Engineer: The target is a nuclear transport factor 2 family protein from Brucella: MNVETFLQADRLRHDAFIAGDTDVLNRLMADECLYIHTTGNIDRKDELINKIASRALIYHAIENSVDHAILYENNTAIIAGRLRMSLERTGIPAAVHIRYCCAWKHDTTGPQMISWQSTPLAAS

The starting binder is a nanobody, numbered sequentially along its chain: DVQLQASGGGSVQAGGSLRLSCVASQNTDGILYMGWYRQVPGSQRERVALILFADPFYAGSVEGRFTISRDNAKNSIYLQMNNLKPEDSAVYYCRAYLSGAYWGQGTQVTVSS

Where does it sit?

Analyst: CDR1 and CDR3 face a helical stretch of the target around Gln8, Arg11, Leu12 and Asp15. CDR2 covers the target's helical Asp23, Val24, Arg27 and Leu28 and reaches its segment from His106 to Gly110. All structures and outcomes here are computed, with no experiment behind them.

Engineer: With leucine in place of Tyr33 in CDR1 and threonine in place of Asp55 in CDR2, does the binder hold on as well as before?

Analyst: Yes, and it is predicted to hold better. Leu33 rests against the target's Leu12, as tyrosine does. Thr55 trades a salt bridge with the target's Arg27 for a hydrogen bond to its Thr109 backbone. This design becomes the current lead, though neither change can be credited separately from this comparison.

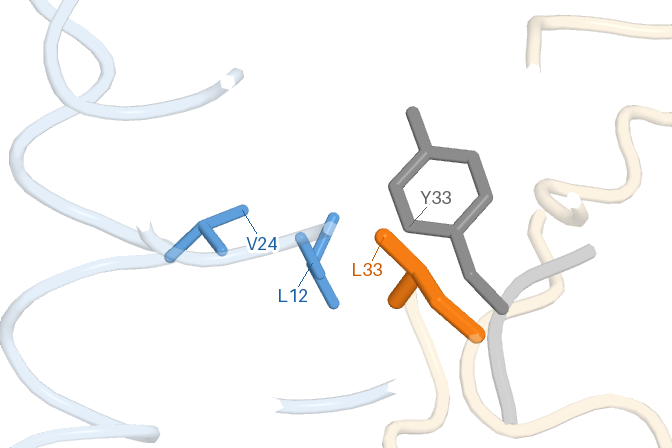
Leucine in place of Tyr33 near the target's Leu12 and Val24, with the old side chain gray, the new orange and target residues blue. In every panel, a dashed line is a polar contact in that particular model; a bond that most other predictions lack is treated as absent in the text.

Engineer: How would tyrosine in place of Leu32 and serine in place of Leu33 alter engagement?

Analyst: They greatly weaken predicted engagement, leaving no reliable pose. In the current lead, Leu32 nestles among the target's Gln8, Ala9, Leu12 and Pro111, and its backbone hydrogen-bonds to Gln8. Tyrosine may be too bulky there, or serine too small and polar to cover Leu12.

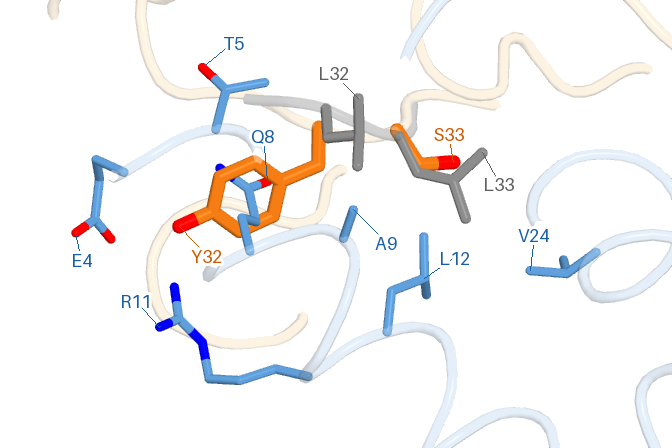
Tyrosine in place of Leu32 and serine in place of Leu33, overlaid on the earlier pose near the target's Gln8, Ala9 and Leu12.

Engineer: Do phenylalanine in place of Leu32 and asparagine in place of Leu33 undermine the current lead?

Analyst: Yes, severely, in the prediction, and the binder again has no dependable placement. An aromatic ring paired with a polar neighbour seems a poor substitute for two leucines against the target's Leu12.

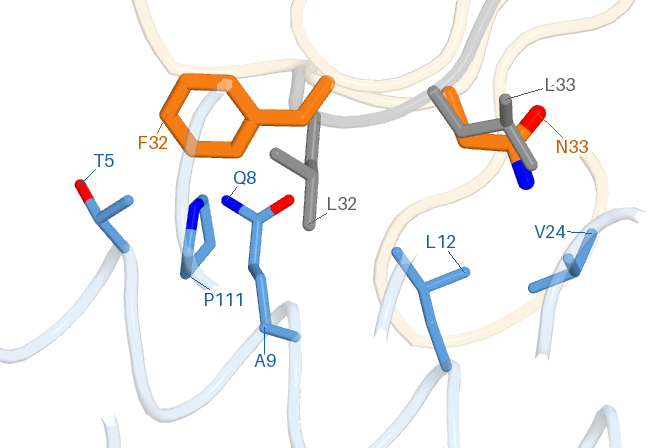
Phenylalanine in place of Leu32 and asparagine in place of Leu33, near the target's Gln8, Leu12 and Pro111.

Engineer: What affinity change is expected with aspartate in place of Thr55?

Analyst: A predicted increase. The hydrogen bond to the target's Thr109 gives way to the original salt bridge with its Arg27, suggesting that charge pairing is worth more here. This is now the current lead. It differs from the start only by Leu33, so that leucine is a gain in itself.

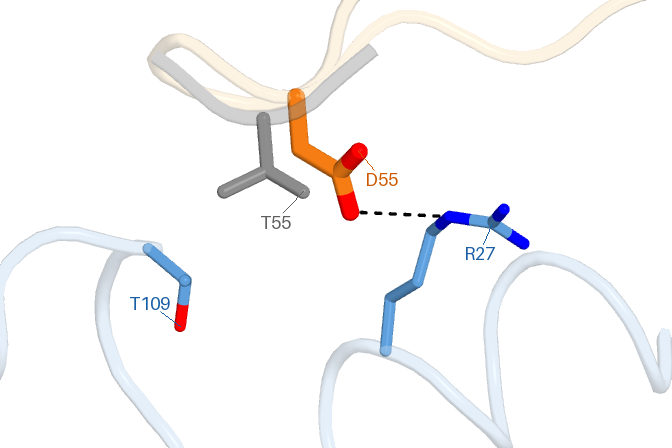
Aspartate in place of Thr55, with the target's Arg27 and Thr109.

Engineer: Suppose there is histidine in place of Phe57, in CDR2. Is the binder poorer?

Analyst: Yes, far poorer by prediction. Phe57 lies across the target's Asp23, Val24 and Arg27. Histidine adds a hydrogen bond to Arg27 but loses Val24, so nonpolar coverage probably matters more than that bond.

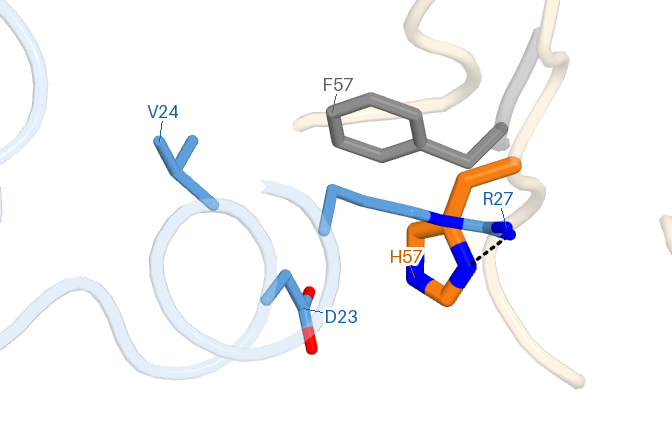
Histidine in place of Phe57, beside the target's Asp23, Val24 and Arg27.

Engineer: In CDR3, do serine in place of Tyr97 and glutamate in place of Leu98 weaken or strengthen the association?

Analyst: They weaken it in the model. Serine still touches the target's Leu12, though with much less surface than tyrosine offers. Leu98 only grazes the target's Arg11, while Glu98 hydrogen-bonds to it through the backbone, without a salt bridge. Losing the ring may outweigh that bond.

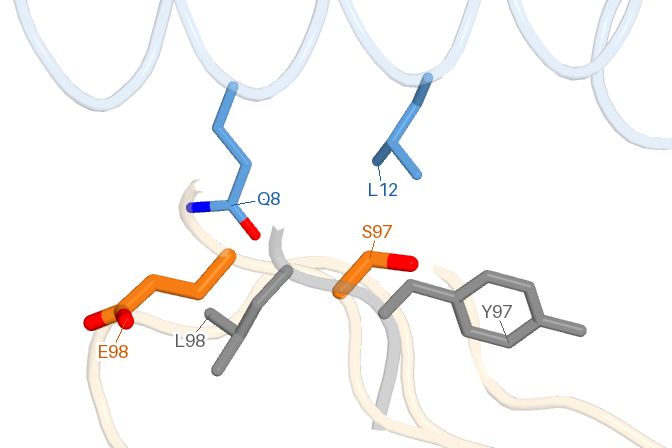
Serine in place of Tyr97 and glutamate in place of Leu98, with the target's Gln8 and Leu12.

Engineer: With leucine in place of Ile31 in CDR1 and isoleucine in place of Pro56 in CDR2, does it hold on as well?

Analyst: No, the predicted hold is much worse, and no trustworthy pose emerges. Ile31 only brushes the target's Gln8, and Pro56 its Arg27, so such light contacts don't explain the drop.

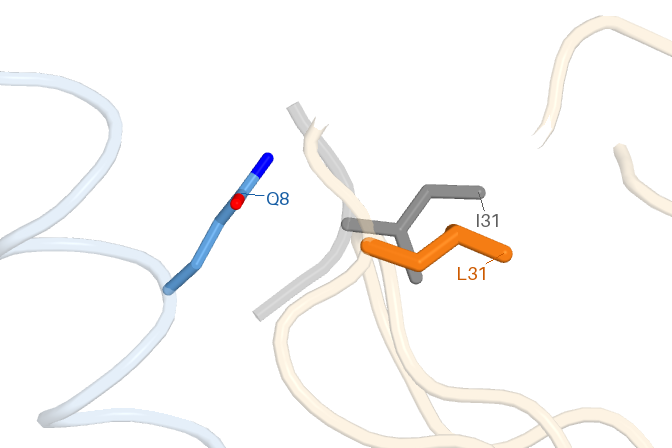
Leucine in place of Ile31, near the target's Gln8.

Engineer: How would isoleucine in place of Pro56 affect engagement on its own?

Analyst: Modelled engagement weakens sharply, so this change alone suffices for a large loss. Ile56 has no lasting contact with the target. Proline restricts the backbone, and plausibly holds CDR2 in a shape that positions the binder's Asp55 and Phe57.

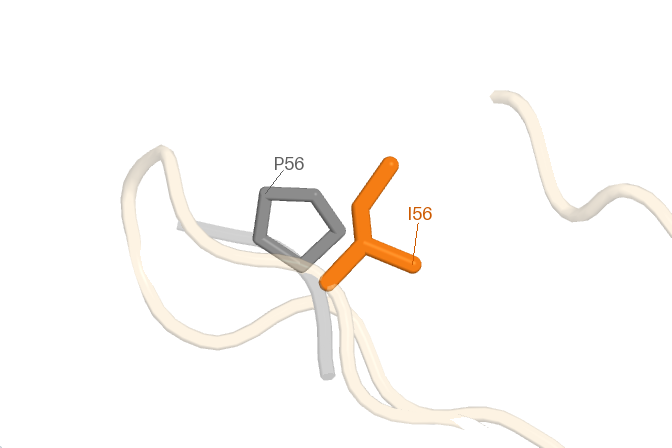
Isoleucine in place of Pro56, with no target residue close enough to draw.

Engineer: Do isoleucine in place of Leu52 and tyrosine in place of Phe57, both in CDR2, undermine the current lead?

Analyst: Yes, they are predicted to undermine it badly. Leu52 reaches the target's Leu28, whereas isoleucine meets its Val24 and Arg27. Tyr57 keeps the target's Arg27 but loses Asp23 and Val24. Both changes rearrange packing on one helix, and either could be responsible.

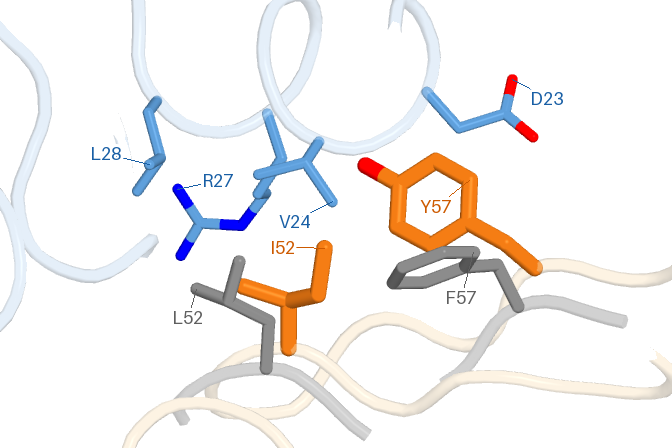
Isoleucine in place of Leu52 and tyrosine in place of Phe57, with the target's Asp23, Val24, Arg27 and Leu28.

Engineer: What is the expected affinity change with threonine in place of Leu32 and lysine in place of Pro56?

Analyst: A large predicted decrease. Threonine hydrogen-bonds to the target's Gln8 but gives up leucine's packing, and lysine finds no steady partner. Lost nonpolar contact and a looser CDR2 could both contribute.

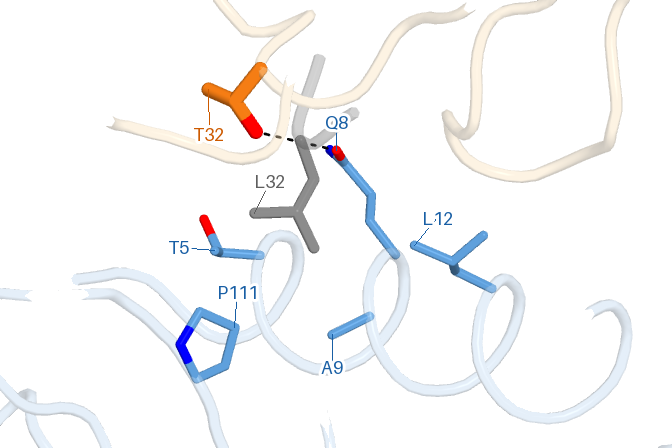
Threonine in place of Leu32, near the target's Gln8, Ala9, Leu12 and Pro111.

Engineer: Suppose we have glutamine in place of Leu32 and lysine in place of Phe57. Is that a poorer binder?

Analyst: Yes, a much poorer one is predicted, without a credible pose. Two nonpolar contact residues become polar at once, and lysine would bring a positive charge near the target's Arg27, which may add repulsion.

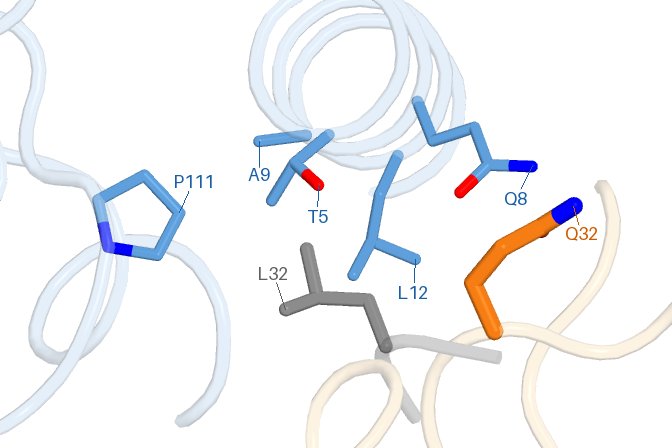
Glutamine in place of Leu32, near the target's Gln8, Ala9, Leu12 and Pro111.

Engineer: In CDR2, do histidine in place of Phe53 and tyrosine in place of Asp55 weaken or strengthen the association?

Analyst: They weaken the computed association. Phe53 touches the target's Met1, His106 and Gly110, and histidine retains only Gly110. Tyr55 leans on the target's Arg27 but cannot form the salt bridge. The result fits a preference for an acid at 55, though the smaller ring at 53 may also cost something.

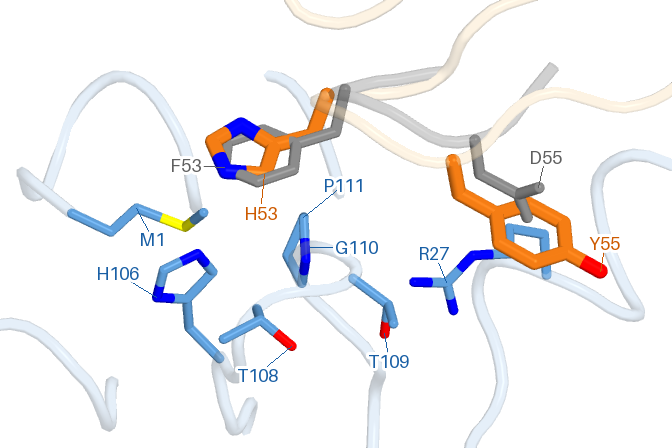
Histidine in place of Phe53 and tyrosine in place of Asp55, with the target's Met1, Arg27, His106 and Gly110.

Engineer: With isoleucine in place of Leu32 and glutamine in place of Ser99 in CDR3, does it hold on as well?

Analyst: No, it is predicted to hold less well. Isoleucine keeps the target's Gln8, Ala9 and Leu12, but loses Pro111 and the backbone hydrogen bond to Gln8. Either residue at 99 only skims the target's Arg11, so the different branching at 32 is the likelier cause.

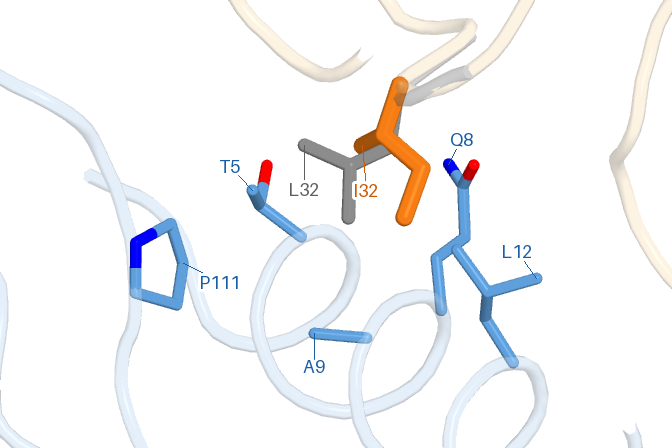
Isoleucine in place of Leu32, with the target's Gln8, Ala9, Leu12 and Pro111.

Engineer: How would serine in place of Leu32 and valine in place of Leu52 alter engagement?

Analyst: Predicted engagement falls steeply. Serine hydrogen-bonds to the target's Thr5 and keeps the backbone bond to its Gln8, but the packing is gone. Valine misses the target's Leu28 and scarcely reaches Arg27. The pose shifts, perhaps because both side chains are too short to seat it.

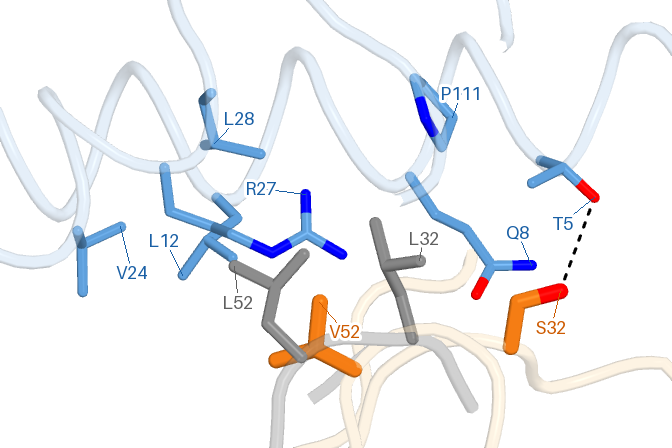
Serine in place of Leu32 and valine in place of Leu52, with the target's Thr5, Gln8, Arg27 and Leu28.

Engineer: Does isoleucine in place of Leu52, alone, undermine the current lead?

Analyst: Yes, the prediction is that it does. Contact again moves from the target's Leu28 to its Val24 and Arg27, suggesting that leucine's shape gives the better reach. The loss is milder than when Tyr57 accompanies it, so that tyrosine appears to carry its own cost.

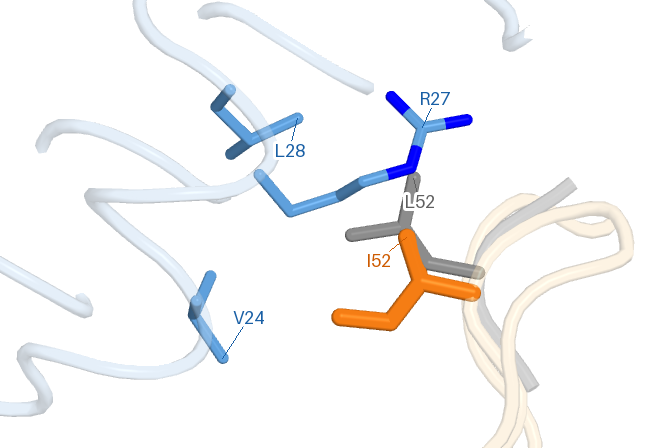
Isoleucine in place of Leu52, with the target's Val24, Arg27 and Leu28.

Engineer: What affinity change is expected with glycine in place of Asp29 in CDR1 and tyrosine in place of Phe53?

Analyst: An increase is predicted. Tyrosine keeps the target's Met1 and Gly110 and exchanges its His106 for Thr108 and Thr109, a polar loop that may suit a hydroxyl-bearing ring. Neither residue at 29 makes sustained contact, but glycine could act through loop shape, so the credit stays with the pair. Both carry forward in the current lead.

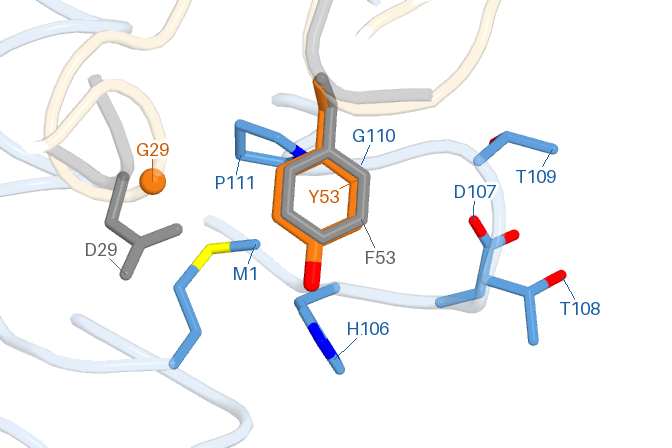
Tyrosine in place of Phe53 and glycine in place of Asp29, with the target's Met1 and His106 through Pro111.

Engineer: Suppose CDR2 has isoleucine in place of Leu52 and glutamate in place of Ala54. Is the binder poorer?

Analyst: Yes, much poorer in the model. Isoleucine gives up the target's Leu12 and Leu28 for its Val24 and Arg27. Ala54 lightly touches the target's Thr108 and Thr109, while glutamate makes no stable contact, and the binder's Tyr53 loses Thr108. Glutamate may fit badly beside that loop, compounding isoleucine's cost.

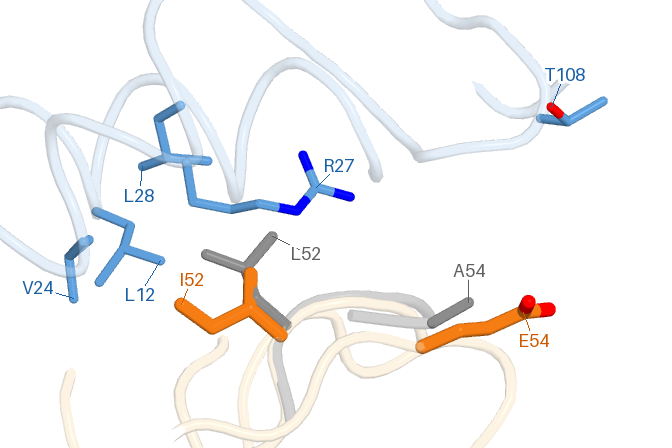
Isoleucine in place of Leu52 and glutamate in place of Ala54, with the target's Leu12, Arg27, Leu28 and Thr108.

Engineer: Which design is best overall?

Analyst: The one with Gly29, Leu33 and Tyr53, which has a confidently modelled interface and is predicted to bind far better than the start: DVQLQASGGGSVQAGGSLRLSCVASQNTGGILLMGWYRQVPGSQRERVALILYADPFYAGSVEGRFTISRDNAKNSIYLQMNNLKPEDSAVYYCRAYLSGAYWGQGTQVTVSS

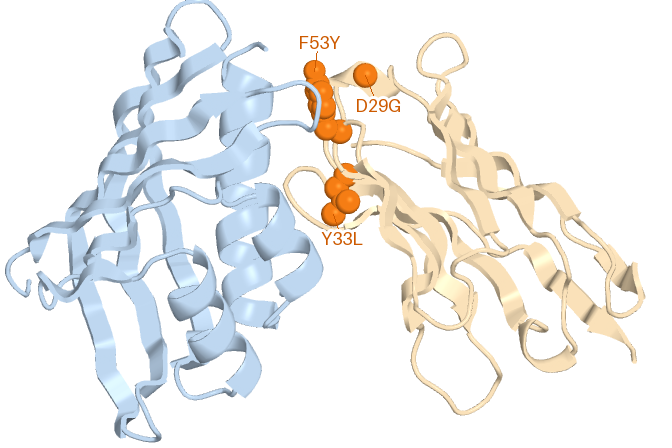
The final complex, with the target pale blue, the binder pale orange and side chains that differ from the start as orange spheres.

Engineer: What does this target want from a binder?

Analyst: The predictions favor well-shaped nonpolar packing, supported by a few polar links. They favor leucines at binder positions 32, 33 and 52, covering the target's Ala9, Leu12, Leu28 and Pro111, and phenylalanine at 57 across its Asp23, Val24 and Arg27. Aspartate at 55 pairs with the target's Arg27, and proline at 56 probably shapes CDR2. Tyrosine at 53, accompanied by glycine at 29, suits the target's Thr108 to Gly110 loop.

The best model also retains backbone hydrogen bonds from the binder's Gly30 and Leu32 to the target's Gln8, a salt bridge from framework Arg47 to the target's Asp21, and Tyr97 against the target's Leu12 and Asp15.

The predictions argue against trading packing for a hydrogen bond, putting isoleucine at 52, making 57 more polar, or giving up Asp55 or Pro56. Every design replacing Leu32 also fares worse, though each includes a second change.